The target was the exodeoxyribonuclease 7 small subunit from Eubacteriales, possibly a single domain of it: MKKEMTFEAAGTELDAILAELSDSETPLDRSLVLYARAAELIAFCNETLQKAQITIDEIDAKNAGKQE

The starting antibody Fv, numbered sequentially along each chain, was: VH: EVQLVESGAEVKKPGASVKVSCKASGYSSLKSLLHWVRQAPGQRLEWMGWILPLADLLKYSQKFQDRVTITRDTSASTAYMELSSLRSEDTAIYYCARGPSRNKKTKKKSSLRALEYWGQGTLVTVSS VL: QSALTQPASVSGSPGQSITISCTGTSSDVKSYKGFSWFQQHPGKAPKLMLYDVSKRPSGVSSRFSGSKSGNTASLTISGLQAEDEADYYCSSYLHFGIIVFGGGTKLTVL

Here is the predicted structure of the unmutated complex.
Amino acid sequence: MKKEMTFEAAGTELDAILAELSDSETPLDRSLVLYARAAELIAFCNETLQKAQITIDEIDAKNAGKQE
Amino acid sequence: EVQLVESGAEVKKPGASVKVSCKASGYSSLKSLLHWVRQAPGQRLEWMGWILPLADLLKYSQKFQDRVTITRDTSASTAYMELSSLRSEDTAIYYCARGPSRNKKTKKKSSLRALEYWGQGTLVTVSS
Amino acid sequence: QSALTQPASVSGSPGQSITISCTGTSSDVKSYKGFSWFQQHPGKAPKLMLYDVSKRPSGVSSRFSGSKSGNTASLTISGLQAEDEADYYCSSYLHFGIIVFGGGTKLTVL
């Protein structure tokens, strides 16, 4: 069973990853794992925000139709 | 010392694109986020996005994501920001900025939130 | 939208102390991960004065100090000098490395 990711949890995880990546002592193998995970979290953020914008646009379209 | 040197001023027509370069001098900043920030005349600073050059990892502002492209050439220590479909309201000074590199001898810890180094700014004017 | 509100202007006389406020308008107080302050003279790039609320970069005068209470960050300049006359911007970090800036405050030294 996969855990369900929330926007806040993804943001918290990426913030920590970026902080660790700024550390010059982070080993290369660790850095590569972190880069891959960071890319996943950024894609999740972009997808989540895109879905929210689509929902807002749908609500605006309904409201515009009713005002006629 | 770390310096960020940007390309020269540009004049563009509406609908065109502009590509601004940002070259870092000194030791590599490949593990530091490089941010792009703009400032229209008399307006606030506005964040556009960041790149982590080592991983080619990117995050764009939602406002600009459909028109901005950030790239890098690690061999030239240079990042680029391209803004397409220009409008008159895109007239602004465009800055690159980054935080400090980690240095265990002089600092306890570097902060990604500390935009200490700024380019000189590139004026882009969009007019008919 | 997460935004930062600053007064449009403040003024003070040489030798006085002044404080500039920066208040987050988001209902989610924990969205703001830290505050920075920038000084900008006309025609110049911004200069970092404070980061992580109260930390000064090397070369910044101790006359510049910072604090935070809730969603409000404050920049205090003591011993005001003519060269302190500039625009001052606060910023904060949100999740995913996103940066927001305040609208700026013009400091006039009378």
């Amino acid at each position: 069973m996969k855990k369900e990711m929330t926007f806040e949890a993804a943001g918290t995880e990426l913030d920590a990853i970026l902080a660790e990546l700024s550390d010059s002592e982070t080993p290369l193998d660790r850095s590569l794992v972190l880069y891959a995970r960071a890319a996943e979290l950024i894609a999740f953020c972009n997808e989540t925000l895109q879905k929210a914008q689509i929902t807002i646009d749908e609500i605006d379209a309904k409201n515009a139709g009713k005002q006629e | 010392e770390v310096q960020l040197v940007e390309s020269g001023a540009e004049v563009k027509k509406p609908g065109a694109s502009v590509k601004v370069s940002c070259k870092a001098s000194g030791y590599s900043s490949l593990k530091s986020l490089l941010h792009w920030v703009r400032q229209a005349p008399g307006q606030r600073l506005e964040w556009m996005g960041w790149i982590l050059p080592l991983a080619d990892l990117l995050k764009y502002s939602q406002k600009f994501q459909d028109r901005v492209t950030i790239t890098r050439d690690t061999s030239a220590s240079t990042a680029y920001m391209e803004l397409s479909s220009l409008r008159s309201e895109d007239t602004a000074i465009y800055y690159c900025a980054r935080g400090p590199s980690r240095n265990k001898k002089t600092k306890k810890k570097s902060s990604l939130r500390a935009l200490e180094y700024w380019g000189q700014g590139t004026l882009v004017t969009v007019s008919s | 939208q997460s935004a930062l509100t600053q007064p449009a202007s403040v003024s003070g006389s040489p030798g006085q102390s002044i404080t500039i406020s920066c208040t987050g308008t988001s209902s989610d107080v924990k969205s703001y991960k830290g505050f920075s302050w920038f000084q900008q003279h006309p025609g110049k790039a911004p200069k970092l004065m404070l980061y992580d609320v109260s930390k000064r970069p090397s070369g910044v005068s101790s006359r510049f100090s910072g604090s935070k209470s809730g969603n409000t960050a404050s920049l205090t300049i003591s011993g005001l000098q003519a060269e302190d006359e500039a625009d001052y911007y606060c910023s904060s970090y949100l999740h995913f490395g996103i940066i927001v800036f305040g609208g700026g405050t013009k400091l006039t030294v009378l």

All structures and binding changes described here were computational predictions, not experimental observations.

The first mutant carried light p.Phe96Ser. In CDR-L3, Phe96 had nestled against target Phe7, Ala10, Gly11, Leu14 and Cys45, with its backbone hydrogen-bonded to target Asp15. Computed binding went down sharply, and the parent was kept. No reliable complex emerged, probably because a small polar side chain left this hydrophobic patch uncovered.

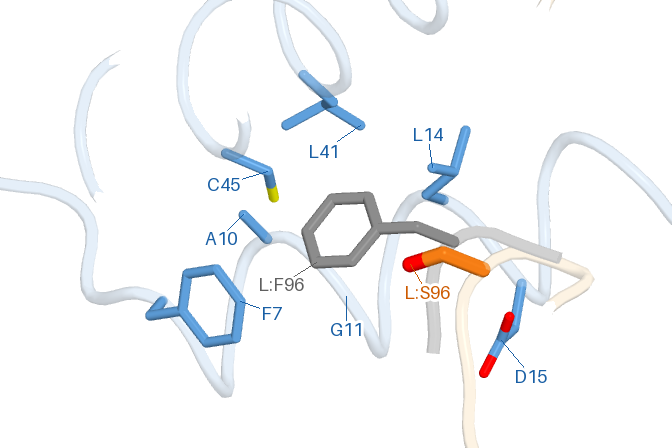
Light p.Phe96Ser near target Phe7, Leu14 and Cys45, with the old side chain in gray, the new one in orange and target residues in blue. In every panel, a dashed line is a polar contact in that particular model; the text follows the consensus of the predictions, so the two can differ.

Heavy p.Leu57Phe changed a CDR-H2 residue that lay against target Ala39 and Ile42. The mutant scored far below the parent in predicted binding and was discarded. Its placement was uncertain, but a rigid ring may have been too bulky so close to the target helix.

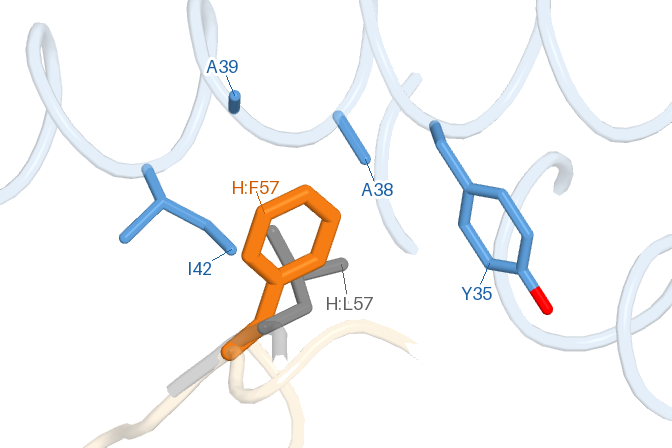
Heavy p.Leu57Phe beside target Tyr35, Ala39 and Ile42.

Heavy p.Trp50Asp was combined with light p.Gly97Tyr. Trp50 had rested on target Ile42, whereas Gly97 only grazed target Asp15. Predicted affinity fell steeply, and neither mutation was retained. The model found no convincing arrangement. A charge against a hydrophobic surface, crowding where glycine had been, or both could have been responsible.

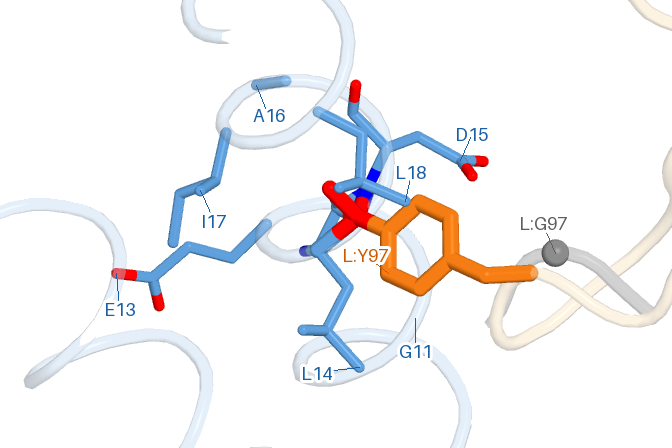
Light p.Gly97Tyr near target Leu14, Asp15 and Leu18.

Heavy p.Leu112Tyr, at a CDR-H3 residue touching target Leu18 and Ser22, was paired with light p.Phe96Met, at the ring covering target Phe7 and Leu14. The pair was predicted to weaken binding greatly and was dropped. No dependable structure resulted. Methionine may have lacked the shape to replace the ring, although the tyrosine could also have contributed.

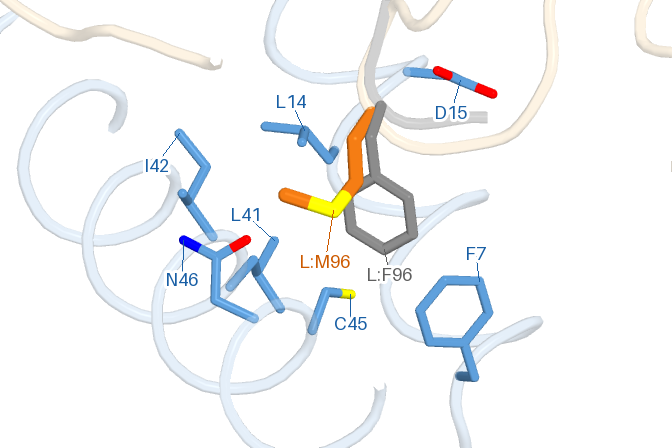
Light p.Phe96Met near target Phe7, Leu14 and Cys45.

Heavy p.Arg102Leu replaced a CDR-H3 arginine that formed a salt bridge with target Asp23. Computed binding was essentially unchanged, and the parent stayed. Leucine lay against target Ser22 and Asp23, while heavy Lys107 took over from heavy Lys104 in pairing with target Glu25. The arginine's salt bridge seemed dispensable, perhaps because this lysine-rich loop could rearrange.

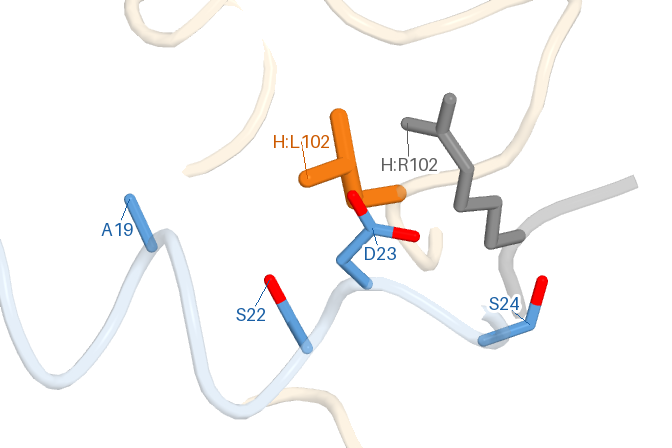
Heavy p.Arg102Leu beside target Ser22, Asp23 and Ser24.

Heavy p.Arg102Lys and p.Leu112Phe together altered the partner of target Asp23 and the leucine on target Leu18 and Ser22. Predicted affinity rose, and this mutant became the parent. Lys102 made no lasting contact, while Phe112 covered target Leu18 and Ala19. Heavy Lys31 gained a hydrogen bond to the target Thr26 backbone, and heavy Lys104 lost its bridge to target Glu25. A broader hydrophobic face at position 112 plausibly helped, but neither mutation was tested alone.

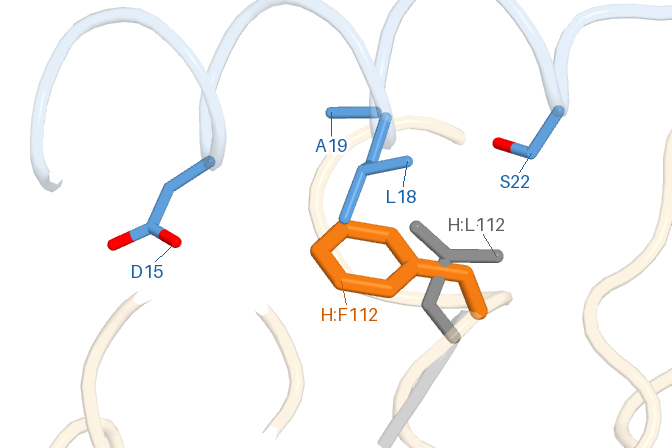
Heavy p.Leu112Phe near target Leu18, Ala19 and Ser22.

Heavy p.Lys108Asn affected a CDR-H3 residue with no persistent target contact. The mutant scored level with the parent in predicted binding and was not adopted. Asparagine likewise stayed clear of the target, which probably explained the indifference, although heavy Phe112 now also reached target Ser22.

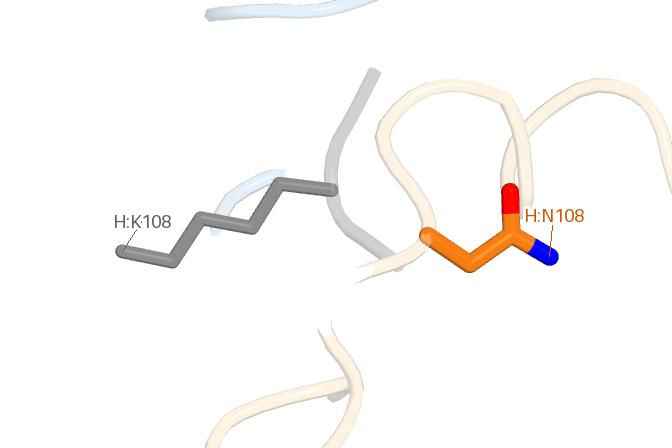
Heavy p.Lys108Asn, with the old binder overlaid on the new pose and no target residue near enough to draw.

Heavy p.Lys59Gly removed a CDR-H2 side chain hydrogen-bonded to target Asn46, and light p.Phe96Tyr added a hydroxyl to the ring lying on target Phe7, Leu14 and Cys45. Computed binding went down drastically, so the parent remained. The complex could not be modelled with confidence. The missing hydrogen bond and a polar group in a hydrophobic site were both possible causes.

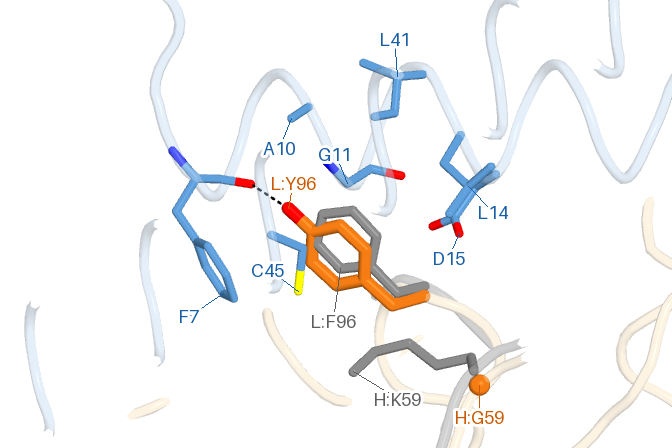
Light p.Phe96Tyr and heavy p.Lys59Gly, with target Phe7, Leu14 and Cys45 among the residues drawn.

Heavy p.Lys31Arg, in CDR-H1, came with heavy p.Asn103Tyr, in CDR-H3. Lys31 had bonded to the target Thr26 backbone, and Asn103 had touched target Ser24. The combination was predicted to strengthen binding and became the parent. Arg31 hydrogen-bonded to the backbones of target Leu21, Asp23 and Thr26, and to target Ser31. Tyr103 lay along target Ser22 and Asp23, its backbone bonding to target Ser24. Arginine's branched array of donors probably suited the loop's exposed carbonyls, though the two contributions were not separated.

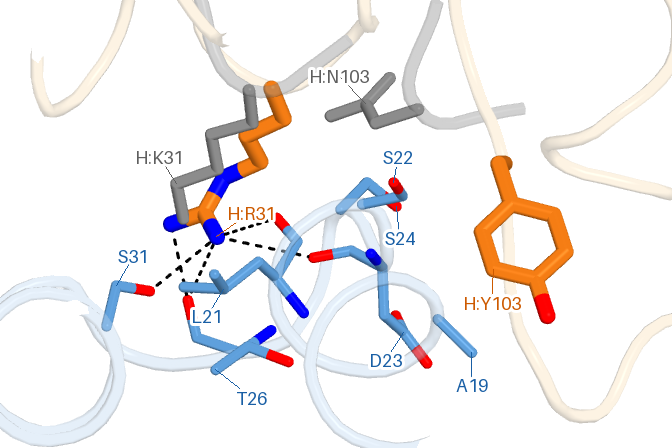
Heavy p.Lys31Arg and p.Asn103Tyr around target Leu21, Ser22, Asp23, Ser24, Thr26 and Ser31.

Heavy p.Arg31Asn and p.Phe112Tyr changed the arginine holding that loop and the ring on target Leu18, Ala19 and Ser22. Predicted affinity fell, and both were set aside. Asn31 touched target Leu21 and bonded to target Tyr35, but lost the bonds to the loop. Tyr112 kept the ring's contacts and added a bond to the target Asp15 backbone, while heavy Leu57 slipped off target Ala38 and Ile42. The shorter reach of asparagine was the likelier, though unproven, cause.

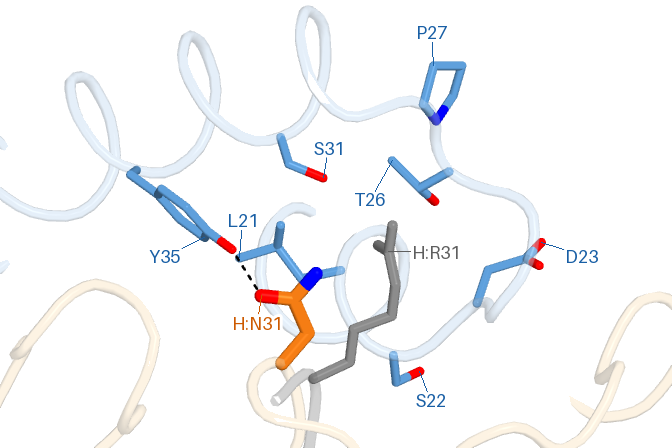
Heavy p.Arg31Asn near target Leu21, Thr26, Ser31 and Tyr35.

Heavy p.Leu57Ile was joined by heavy p.Tyr103Ser. Leu57 had covered target Ala38, Ala39 and Ile42, and Tyr103 had lined target Ser22 to Ser24. This mutant scored below the parent in predicted binding and was not kept. Ile57 touched only target Tyr35, Ser103 had no stable partner, and heavy Arg31 lost part of its hold. Branching nearer the backbone may have spoiled the fit at position 57, and the lost tyrosine contacts may have added to the cost.

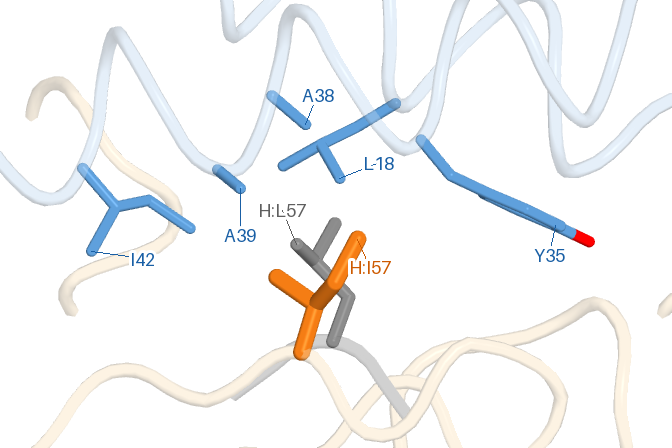
Heavy p.Leu57Ile near target Tyr35, Ala38, Ala39 and Ile42.

Heavy p.Ala55Phe enlarged a CDR-H2 residue that had touched only target Tyr35. Computed binding went up, and the mutant became the parent. Phe55 reached target Leu21, Ser31, Leu32 and Tyr35, and its backbone hydrogen-bonded to that tyrosine. The gain belonged to this single mutation, most likely because the ring filled a largely hydrophobic space that alanine had left open.

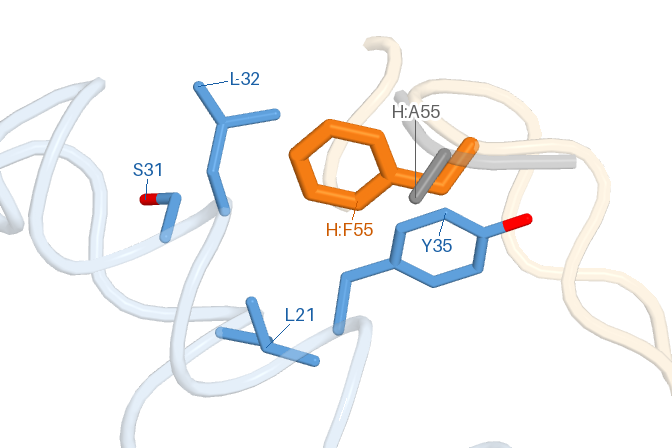
Heavy p.Ala55Phe among target Leu21, Ser31, Leu32 and Tyr35.

Heavy p.Tyr103Thr and p.Phe112His replaced the rings lying along target Ser22 to Ser24 and over target Leu18, Ala19 and Ser22, respectively. Predicted affinity held roughly steady, and the parent was retained. Thr103 merely brushed the target, His112 kept target Ala19 and Ser22, and heavy Lys104 lost its bridge to target Glu25. Heavy Arg31 gained a bond to the target Asp23 backbone and may have compensated, but the contacts did not fully explain this tolerance.

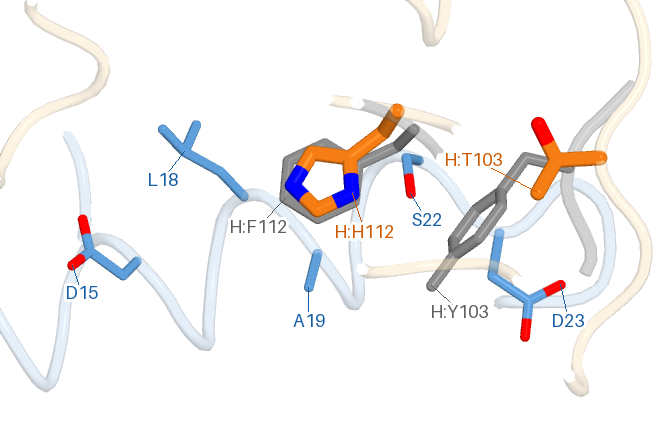
Heavy p.Phe112His and p.Tyr103Thr near target Leu18, Ala19, Ser22 and Asp23.

Heavy p.Leu58Tyr altered a CDR-H2 residue in marginal contact with target Ile42. Computed binding hardly moved, and the mutation was not carried forward. Tyrosine was just as peripheral, suggesting that extra bulk here had no target surface to cover.

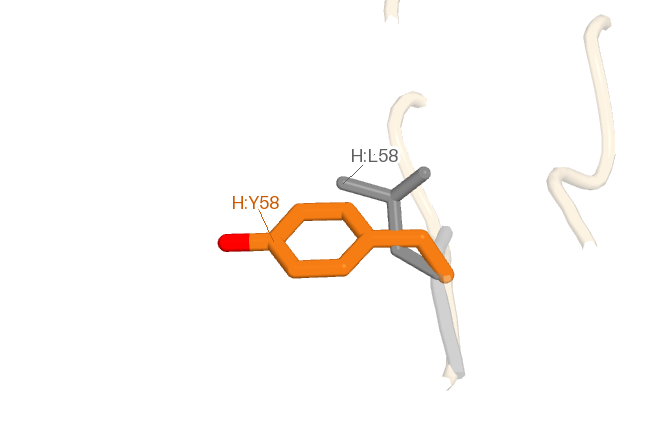
Heavy p.Leu58Tyr, with no target residue close enough to be shown.

Heavy p.Leu33Phe, at a CDR-H1 residue skimming target Leu18, was combined with light p.Phe96Ser, at the ring spanning target Phe7, Ala10, Gly11, Leu14 and Cys45. The pair was predicted to weaken binding and was rejected. Phe33 settled on target Leu18 and Ser22, but Ser96 retained only target Cys45. Light His95 lost contacts with target Glu8, Gly11 and Thr12, and light Asp28 came near the like-charged target Glu8. As with the earlier serine mutant, loss of the light-chain ring probably dominated.

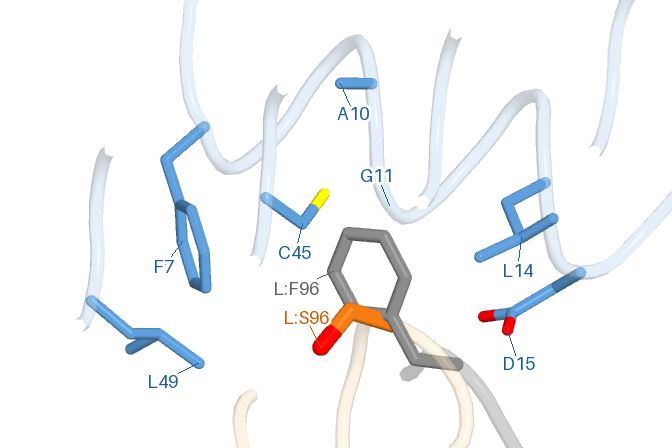
Light p.Phe96Ser near target Phe7, Leu14, Asp15 and Cys45.

The best design overall carried heavy p.Lys31Arg, p.Ala55Phe, p.Arg102Lys, p.Asn103Tyr and p.Leu112Phe, with an unchanged light chain. It scored far above the starting antibody in predicted binding, and its interface was modelled with confidence.

Its sequence was: VH: EVQLVESGAEVKKPGASVKVSCKASGYSSLRSLLHWVRQAPGQRLEWMGWILPLFDLLKYSQKFQDRVTITRDTSASTAYMELSSLRSEDTAIYYCARGPSKYKKTKKKSSFRALEYWGQGTLVTVSS VL: QSALTQPASVSGSPGQSITISCTGTSSDVKSYKGFSWFQQHPGKAPKLMLYDVSKRPSGVSSRFSGSKSGNTASLTISGLQAEDEADYYCSSYLHFGIIVFGGGTKLTVL

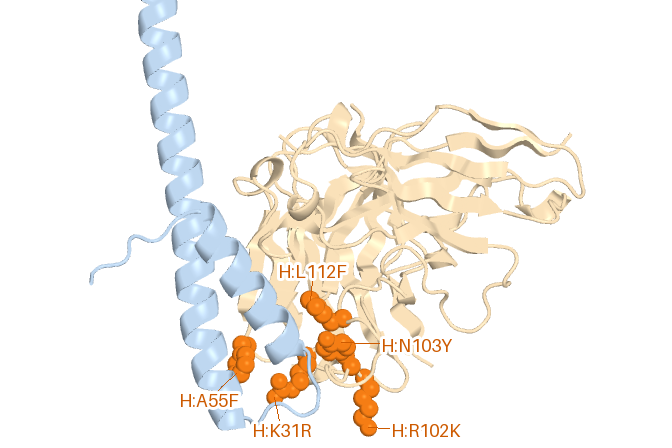
The whole final complex, with the target in pale blue, the binder in pale orange and side chains differing from the start as orange spheres.

The predictions favored close-fitting hydrophobic side chains on the target helices. Light Phe96 covered the patch around target Phe7, Leu14 and Cys45, and every mutant replacing it had lower computed binding, although only serine was tested alone. Heavy Phe55 gave the clearest gain, against target Leu21, Leu32 and Tyr35. Heavy Leu57 and Trp50 shared target Ile42, with leucine preferred to phenylalanine or, less certainly, isoleucine at position 57.

At the target loop, the predictions favored a long hydrogen-bond donor, heavy Arg31, directed at the backbone. Heavy Lys59 and light His95 supplied polar contacts to target Asn46 and to target Glu8 and Asp15, respectively. Heavy Tyr103 and Phe112 added surface contact but could be exchanged together for threonine and histidine, and the changes tried at heavy positions 58, 102 and 108 mattered little on their own. The results argued against shrinking or polarizing the hydrophobic anchors, crowding heavy position 57, shortening heavy Arg31, or relying on salt bridges to target Asp23 and Glu25.